# Shaping a nanobody against a Chloroflexota DUF3108 protein

One target arginine stood out at this site: it sat on a strand where two of the starting binder's loops converged, offering both a charge to pair with and a long stem to lean against. The target was a DUF3108 domain-containing protein from Chloroflexota, and the binder a 123-residue nanobody. Every structure and binding effect described here was computed, not measured.

Target sequence: MRFIVREQPKERRRSSGQMRYEQDGRPTGAMETWRVSCPMTGYEVLRVDLDAQDAPSGHSYLYHLVRQENGRFERLGVRFWGSGITVEATLIFDEQGITGTRTVNGITYPVDAPGGTFWFPSSIGLGLLAGVSSTETAVTLNTDLSEPTAAFAIRTVDIATQWGDKTTLNTAGQAFAVRPFTIQWADQTRTLWLNEHNWPLKMARGDGLTAIETRYVRY

Starting nanobody: QVQLVESGGGLVQAGGSLRLSCAASGFTGSILAMGWYRQAPGKEREFVAAINWRDGTTYYADSVKGRFTISRDNAKNTVYLQMNSLKPEDTAVYYCAVLGDDFGDDFDDFEYWGQGTQVTVSS

Folding the sequences together gives this model.
Amino acid sequence: MRFIVREQPKERRRSSGQMRYEQDGRPTGAMETWRVSCPMTGYEVLRVDLDAQDAPSGHSYLYHLVRQENGRFERLGVRFWGSGITVEATLIFDEQGITGTRTVNGITYPVDAPGGTFWFPSSIGLGLLAGVSSTETAVTLNTDLSEPTAAFAIRTVDIATQWGDKTTLNTAGQAFAVRPFTIQWADQTRTLWLNEHNWPLKMARGDGLTAIETRYVRY
Amino acid sequence: QVQLVESGGGLVQAGGSLRLSCAASGFTGSILAMGWYRQAPGKEREFVAAINWRDGTTYYADSVKGRFTISRDNAKNTVYLQMNSLKPEDTAVYYCAVLGDDFGDDFDDFEYWGQGTQVTVSS
């Protein structure tokens, strides 16, 4: 797993895993590795490495989220590279909104945007929406790279969410109690199968792209 | 380099009070939270209290709720622990801890401890 900030020896681990991506049942080469730890009581760090270097896109995404255990975001670190674009972002969350910086190919842009229910672009990041009340809008990061200067800029989007019925997910020789959670925004749809701690163990996009957890650990 | 200096420990009779202080210096980034942990001889280090640096949200161990109060002075980068109604079970070395968020430089310093200050509560 690649890191923006390495785990310190004194962080207490909570959960970890690795989702493997498939297209029409065949591995794409993309993997999403994630770890959750407690650096200090009252706080949680979520680290995500979505490694698609060997997939057709050739992209890499790193996220480092610090939040309070009540769900309030404090900081988000972002690293992205691929398609000739490199992004570094540091976002600060408070009651007034989202501030910080976004550096695209060495050019730094200020971030000053309204806040709201937030997710970062990955299957694990999208699962963060499961911890909030029903909402009609959310905030995320732009992953449309056709305009490089807008890469990972803040976007407010209309969303719809729906919970499904509990079921069992069998993966890596284990059975998990899970509940489907479907998220729709723009022309996008994703279904996540969330465990009892609201961590995604499966994602499906409906066009044959899926991600499946292969290494879930609860500590 | 981050440095944490605790003070205010000592010997006190049961039912008494003490006030601990911890000053943080050497930060190039921002403090997210500060807190207190304690360790009695032969026991694991345990959480006591923490305070969010920006919004003042507090967290307490169940064993100290109602007796201990954590507070901060952001201008001095200092955290305080007011300990009232002290019990012999509160006897420990008390450590200050800081949670930082500097993505640029020394994030490996994310959870630092001071040298500790001894609190002894006699019956």
């Amino acid at each position: 797993m690649r890191f923006i900030v390495r785990e310190q020896p004194k962080e207490r681990r909570r959960s970890s895993g690795q989702m493997r991506y498939e297209q029409d049942g065949r591995p794409t080469g993309a993997m999403e590795t994630w770890r959750v730890s407690c650096p200090m009581t009252g706080y949680e760090v979520l680290r995500v490495d979505l490694d698609a270097q060997d997939a057709p896109s050739g992209h890499s995404y790193l996220y480092h989220l610090v939040r309070q255990e009540n769900g309030r975001f404090e900081r988000l670190g972002v690293r992205f590279w691929g398609s000739g674009i490199t992004v570094e972002a540091t976002l600060i969350f408070d009651e007034q909104g989202i501030t910080g910086t976004r550096t695209v190919n060495g050019i730094t842009y200020p971030v000053d945007a309204p806040g709201g229910t937030f997710w970062f672009p990955s299957s694990i990041g999208l699962g963060l929406l499961a911890g909030v009340s029903s909402t009609e809008t959310a905030v995320t990061l732009n992953t449309d790279l056709s305009e490089p200067t807008a890469a990972f800029a803040i976007r407010t989007v209309d969303i719809a969410t729906q919970w499904g019925d509990k079921t069992t997910l069998n993966t890596a020789g284990q059975a998990f109690a899970v509940r489907p959670f479907t998220i729709q925004w723009a022309d996008q749809t994703r279904t996540l199968w969330l465990n009892e701690h609201n961590w995604p163990l499966k994602m499906a996009r409906g066009d044959g792209l899926t991600a499946i957890e292969t290494r879930y650990v609860r500590y | 380099q981050v440095q944490l200096v605790e003070s205010g420990g000592g010997l006190v009779q049961a039912g008494g009070s003490l006030r601990l202080s911890c000053a943080a210096s050497g930060f190039t980034g921002s403090i997210l939270a500060m807190g207190w942990y304690r360790q009695a001889p032969g026991k694991e280090r345990e959480f006591v209290a923490a305070i969010n640096w920006r919004d003042g949200t507090t967290y307490y161990a169940d064993s100290v709720k109602g007796r201990f109060t954590i507070s901060r002075d952001n201008a001095k980068n200092t955290v305080y622990l007011q300990m009232n109604s002290l019990k012999p079970e509160d006897t420990a070395v008390y450590y200050c801890a800081v949670l930082g968020d500097d993505f640029g430089d020394d994030f490996d310093d994310f959870e630092y401890w001071g040298q500790g200050t001894q609190v002894t509560v006699s019956s």

Numbering runs sequentially along each chain rather than following an antibody scheme. That arginine, R75, met the binder's L32, D101 and F103. Nearby, CDR2 faced the target's charged R72, E74 and E95, while framework residues lay along the target loop bearing M40 and T41. Each mutant was built on, and compared with, the current lead, initially the starting nanobody.

## L32I

The predicted verdict on L32I was improved binding. In CDR1, leucine had rested against the target's V66 and R75. Isoleucine kept both and added Y43 and E74, suggesting that its earlier branch point fitted this surface better, although binder D55 lost its hydrogen bond to target Q68. This mutant became the current lead.

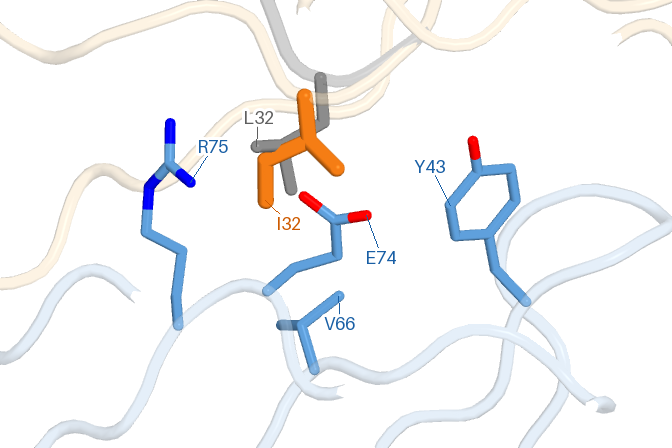
L32I, with the old side chain in gray, the new one in orange and target residues Y43, V66, E74 and R75 in blue. The close-ups each come from a single predicted structure, whose polar contacts are dashed; the text counts only contacts that most of the models share.

## L99W

L99W came out as affinity-lowering in the prediction and was dropped. The CDR3 tryptophan kept leucine's contacts with target P39, M40 and Y43 and reached V45 and V66. Despite some gains elsewhere, binder I32 lost V66, A50 lost M40, and Y37 lost its hydrogen bond to the T41 backbone. The larger ring probably crowded its neighbours.

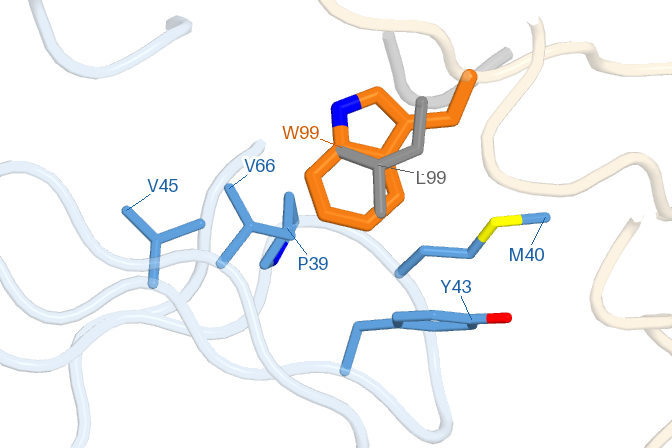
L99W beside target P39, M40, Y43, V45 and V66.

## D55E/E111V

With D55E/E111V, the complex was expected to form more readily. In CDR2, the longer glutamate kept the salt bridge to target R72 and hydrogen-bonded to Q68, which binder Y59 gave up, though it also approached the negative E95. In CDR3, E111 had lacked a stable partner, whereas valine lay against target P39 and bonded to Q8 through its backbone. Either replacement could have helped, and both entered the current lead.

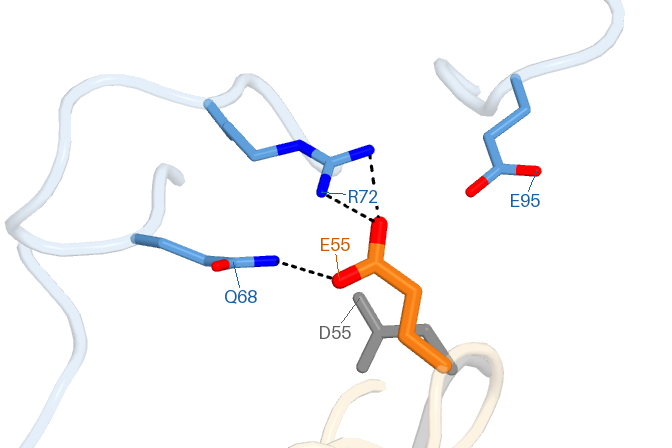
D55E with target Q68, R72 and E95.

## A33G/E55R/V111D

For A33G/E55R/V111D, the computed verdict was sharply reduced binding. Glycine in CDR1 largely withdrew from target Y43. R55 found the target's E74 and F93 backbone, but lost Q68 and set a positive charge beside R72, the former salt-bridge partner. D111 traded target Q8 and P39 for P9. Charge repulsion and lost packing were both plausible causes, and none of these replacements was kept.

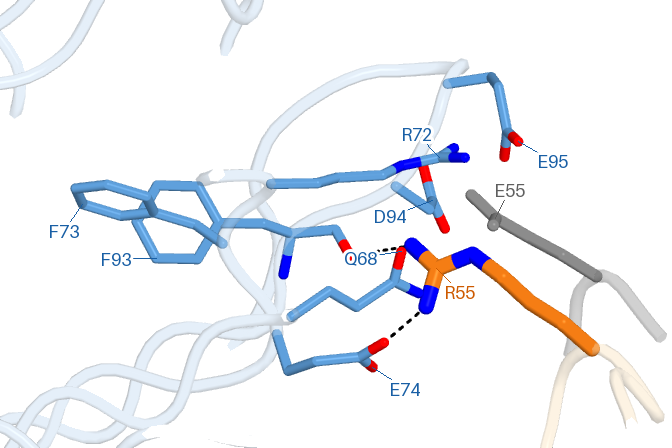
E55R among target Q68, R72, F73, E74, F93, D94 and E95.

## D101K/D109G

The model classed D101K/D109G, both in CDR3, as affinity-lowering. D101 had formed a salt bridge with target R75, but lysine, sharing the arginine's charge, found no lasting partner. Glycine gave up D109's hydrogen bond to target Q8, and binder F103 and F110 left target V5 as F107 reached it. The loss of either polar contact might have mattered, and the pair was set aside.

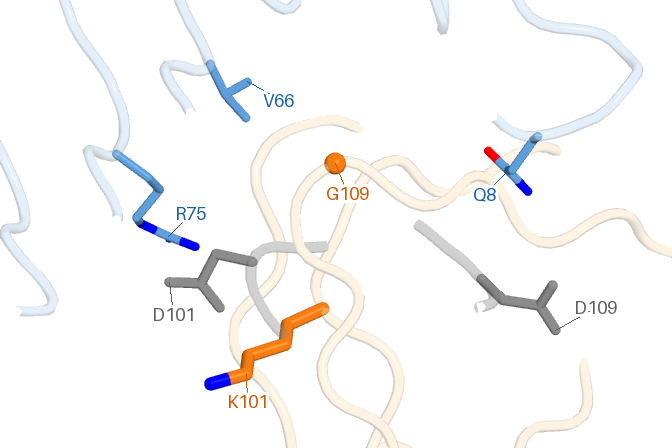
D101K/D109G near target Q8, V66 and R75.

## R54K/Y59W/D108E

After R54K/Y59W/D108E, the complex was predicted to form about as readily as before. In CDR2, K54 exchanged arginine's bonds to target E74 and the F93 backbone for a salt bridge with D94, and W59 added Y43 to its G42 contact. In CDR3, E108 paired with target R6. Meanwhile binder E55 lost Q68 and F103 lost a backbone bond to R79. Gains and losses apparently balanced, and the current lead stood.

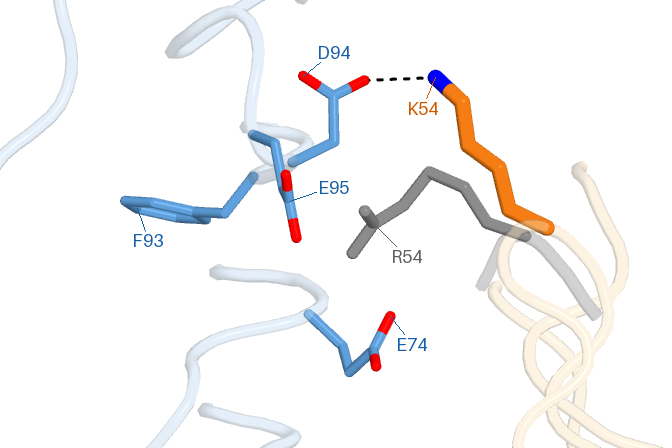
R54K with target E74, F93, D94 and E95.

## F103D

The prediction for F103D was reduced binding, so phenylalanine stayed. This CDR3 residue had nestled among target I4, V5, H64, R75, L76, G77 and T90. Aspartate held on to none of them, and binder D101 no longer leaned on R75. A small, charged side chain was presumably a poor substitute for a ring covering so much surface.

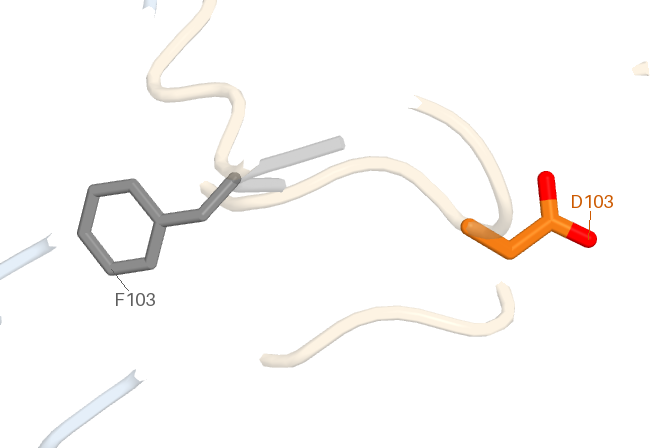
F103D, with the old binder laid onto the new pose and no target residue near enough to draw.

## I32R

I32R was computed to be strongly affinity-lowering and was rejected. Isoleucine had fitted against target Y43, V66, E74 and R75, but the arginine mutant could not be placed reliably, leaving no new contacts to interpret. A long, positive side chain was probably ill suited to a partly hydrophobic spot bordered by R75.

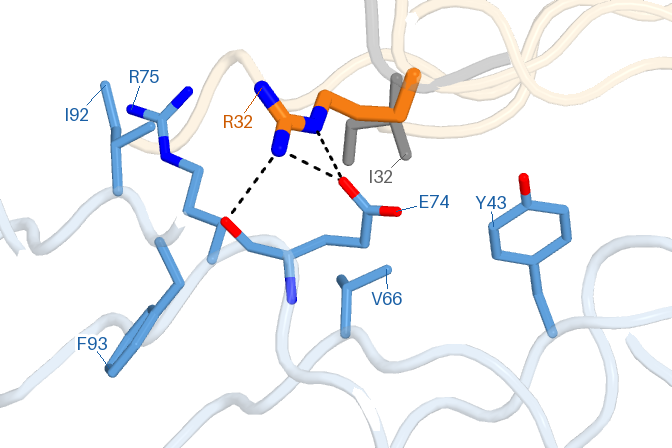
I32R with target Y43, V66, E74, R75, I92 and F93.

## R54K/Y59R

Given R54K/Y59R, the complex was expected to form about as readily as the current lead's. K54 again paired with target D94 instead of E74, and R59 lay against G42 as tyrosine had. Lysine thus seemed an adequate way to meet this acidic patch, although it was never tried alone. The pair was not carried forward.

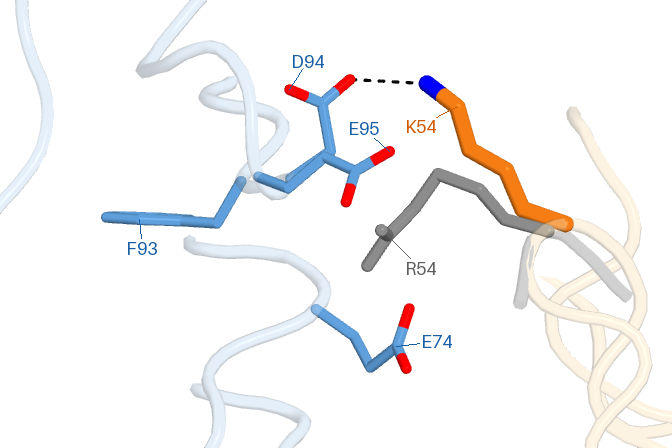
R54K facing target E74, F93, D94 and E95.

## R54W/G104I/D105Q

The modelled verdict on R54W/G104I/D105Q was weaker binding. Tryptophan lost arginine's hold on target E74, F93 and D94, while CDR3 positions 104 and 105 had no consistent target partners before or after. Removing the positive charge was the most visible explanation, but replacing a glycine could also have strained the loop. The mutant was discarded.

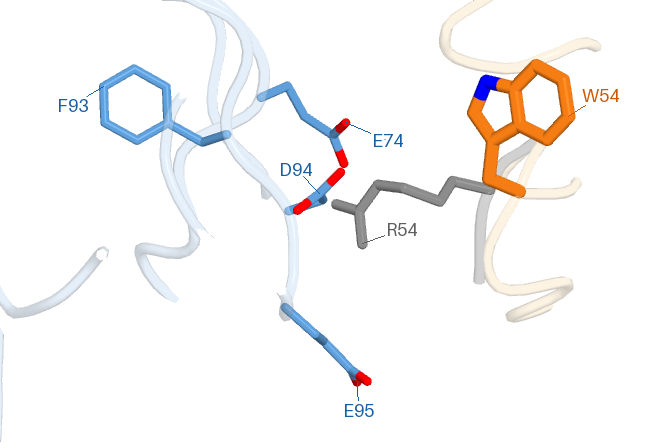
R54W near target E74, F93, D94 and E95.

## E55G

The calculation marked E55G as affinity-lowering, and glutamate was retained. Glycine abandoned both the salt bridge to target R72 and the hydrogen bond to Q68. Binder Y59 picked up Q68 and R54 paired with D94, apparently without making up the loss. Since this replacement came alone, it suggested that the acid was worth having despite nearby target E95.

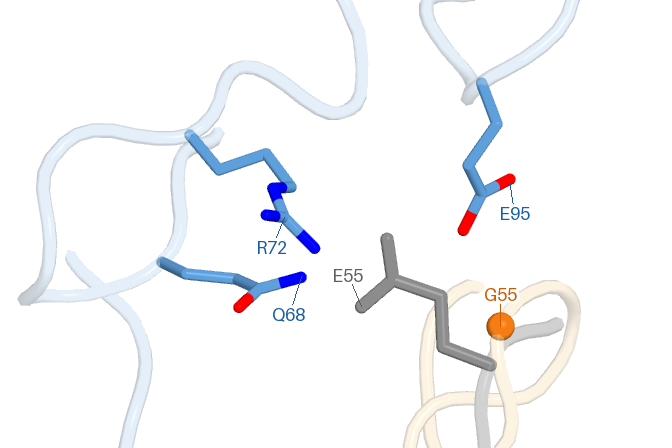
E55G with target Q68, R72 and E95.

## I32L/E55G/V111E

With I32L/E55G/V111E, the complex was predicted to form far less readily, and no trustworthy arrangement emerged. The mutant restored two starting residues and removed the acid that had paired with target R72. The separate results for L32I and E55G suggested that those two positions contributed, while the share of V111E remained unknown. The current lead was unchanged.

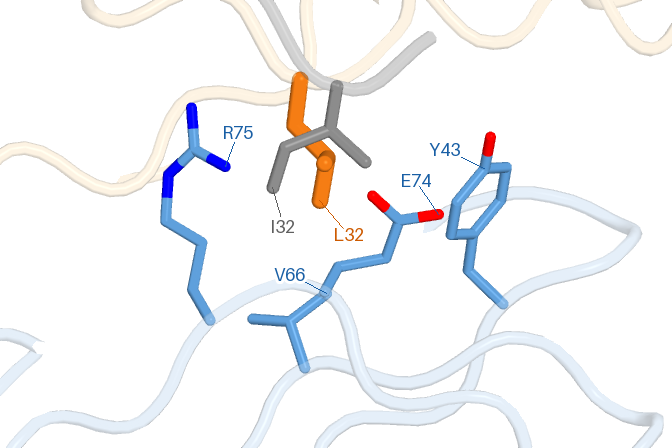
I32L beside target Y43, V66, E74 and R75.

## G35W/A97D/D108W

For G35W/A97D/D108W, the predicted verdict was greatly reduced binding. W35 in CDR1 pressed against target M40 and D97 in CDR3 paired with K10, while W108 lost even aspartate's glancing approach to R6 and Q8. Elsewhere, binder S30 lost R75, F110 lost V5 and V111 lost P39. Bulk and charge at formerly small positions may have disturbed the loops, and the mutant was dropped.

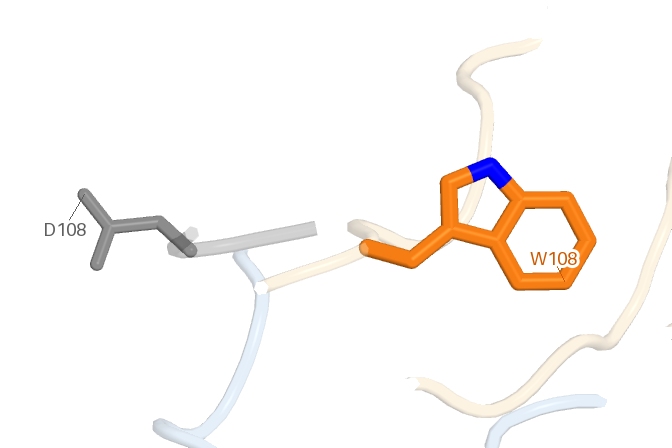
D108W, with the old binder laid onto the new pose and no target residue within drawing range.

## Y59M

Y59M was classed as affinity-preserving in the model and was not adopted. Methionine rested on target G42 much as tyrosine had, and framework Y37 gained a hydrogen bond to T41. The aromatic ring appeared dispensable, in keeping with the earlier mutants at this position.

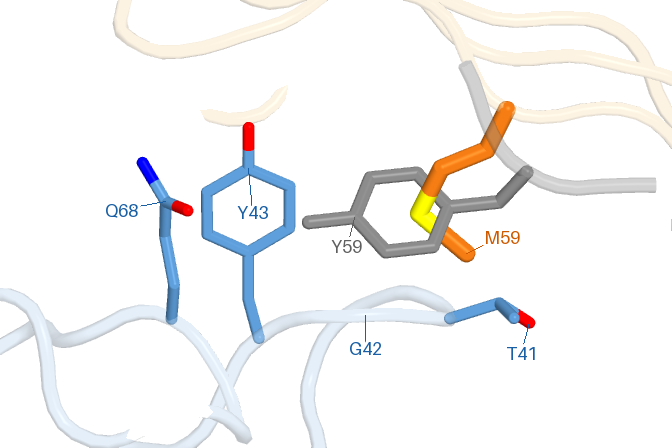
Y59M beside target T41, G42, Y43 and Q68.

## V98L/D101E/F110L

Once V98L/D101E/F110L was introduced into CDR3, the complex was expected to form more readily. E101 gave up the salt bridge to target R75 but still lay against it, bonded to it through the backbone, touched V66 and hydrogen-bonded to H64. The smaller L110 kept target Q8, P39 and V45 while releasing V5 and V66. L98, like valine, only grazed M40. The loop may have settled better as a whole, but no replacement could be credited alone. All three joined the current lead.

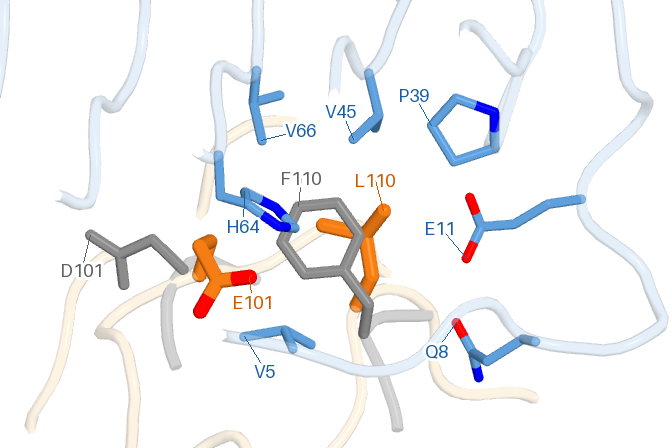
F110L and D101E with target V5, Q8, E11, P39, V45, H64 and V66.

## Y59N/A97I

The computed verdict on Y59N/A97I was essentially unchanged binding. Asparagine left target G42 and only brushed T41, while I97 made firmer contact with M40 than alanine had, and binder A33 reached it too. These shifts either cancelled or mattered little, and the pair was left out.

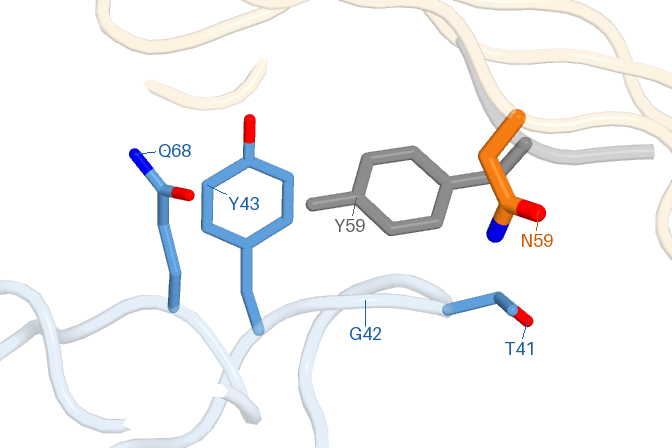
Y59N near target T41, G42, Y43 and Q68.

## S30F/I31D/I32M

S30F/I31D/I32M was predicted to be severely affinity-lowering and was not kept. In CDR1, S30 had hydrogen-bonded to target R75, I31 had skimmed it, and I32 had lain between it and Y43, V66 and E74. The mutant's placement was too uncertain to show what replaced these contacts or which replacement was responsible.

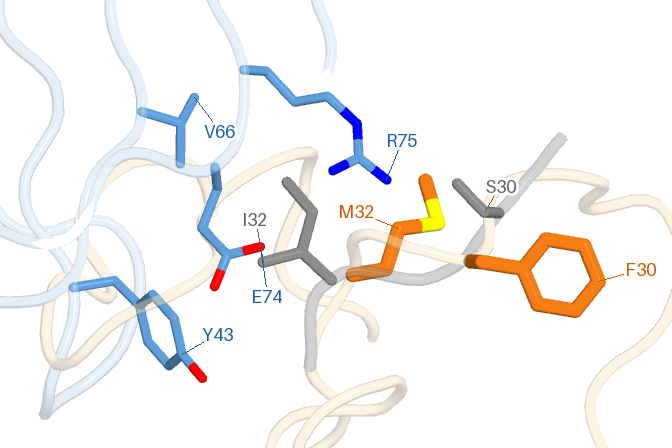
I32M and S30F, with the mutant laid onto the earlier design's pose beside target Y43, V66, E74 and R75.

## The final design

The best design overall carried L32I/D55E/V98L/D101E/F110L/E111V. Its predicted binding was far better than the starting nanobody's, and its interface was modelled with confidence.

Final nanobody: QVQLVESGGGLVQAGGSLRLSCAASGFTGSIIAMGWYRQAPGKEREFVAAINWREGTTYYADSVKGRFTISRDNAKNTVYLQMNSLKPEDTAVYYCALLGEDFGDDFDDLVYWGQGTQVTVSS

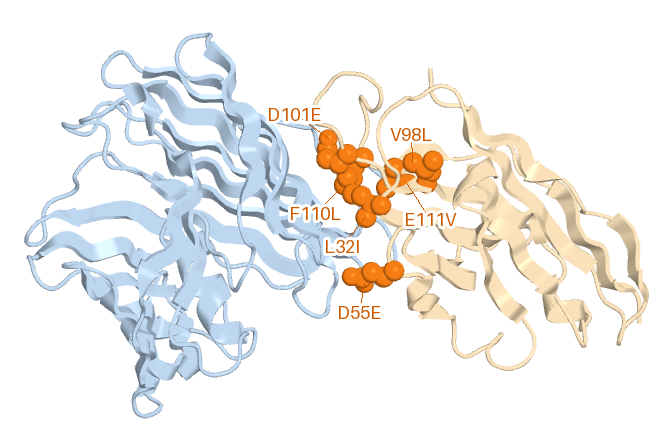
The whole final complex, with the target in pale blue, the binder in pale orange and the side chains that differ from the start as orange spheres.

## What this target wants

The predictions favored close packing around target R75, with isoleucine at binder position 32 and phenylalanine at 103. Charged replacements at either were disfavored. The best design also offered R75 a hydrogen bond from S30 and placed glutamate at 101, within reach of target H64.

In CDR2, the predictions favored opposite charges side by side: arginine or lysine at 54 for the target's acidic patch, and an acid at 55 for R72, with glutamate also reaching Q68. Position 59 appeared tolerant.

Around target P39, they favored moderately sized hydrophobic residues, namely leucine at binder 99 and, as parts of combined mutants, leucine at 110 and valine at 111. They argued against tryptophan at 99 and glycine at 55 and, less cleanly, against positive charges facing R72 or R75 from positions 55 and 101. Extra contacts were not enough in themselves when established ones were lost along the way.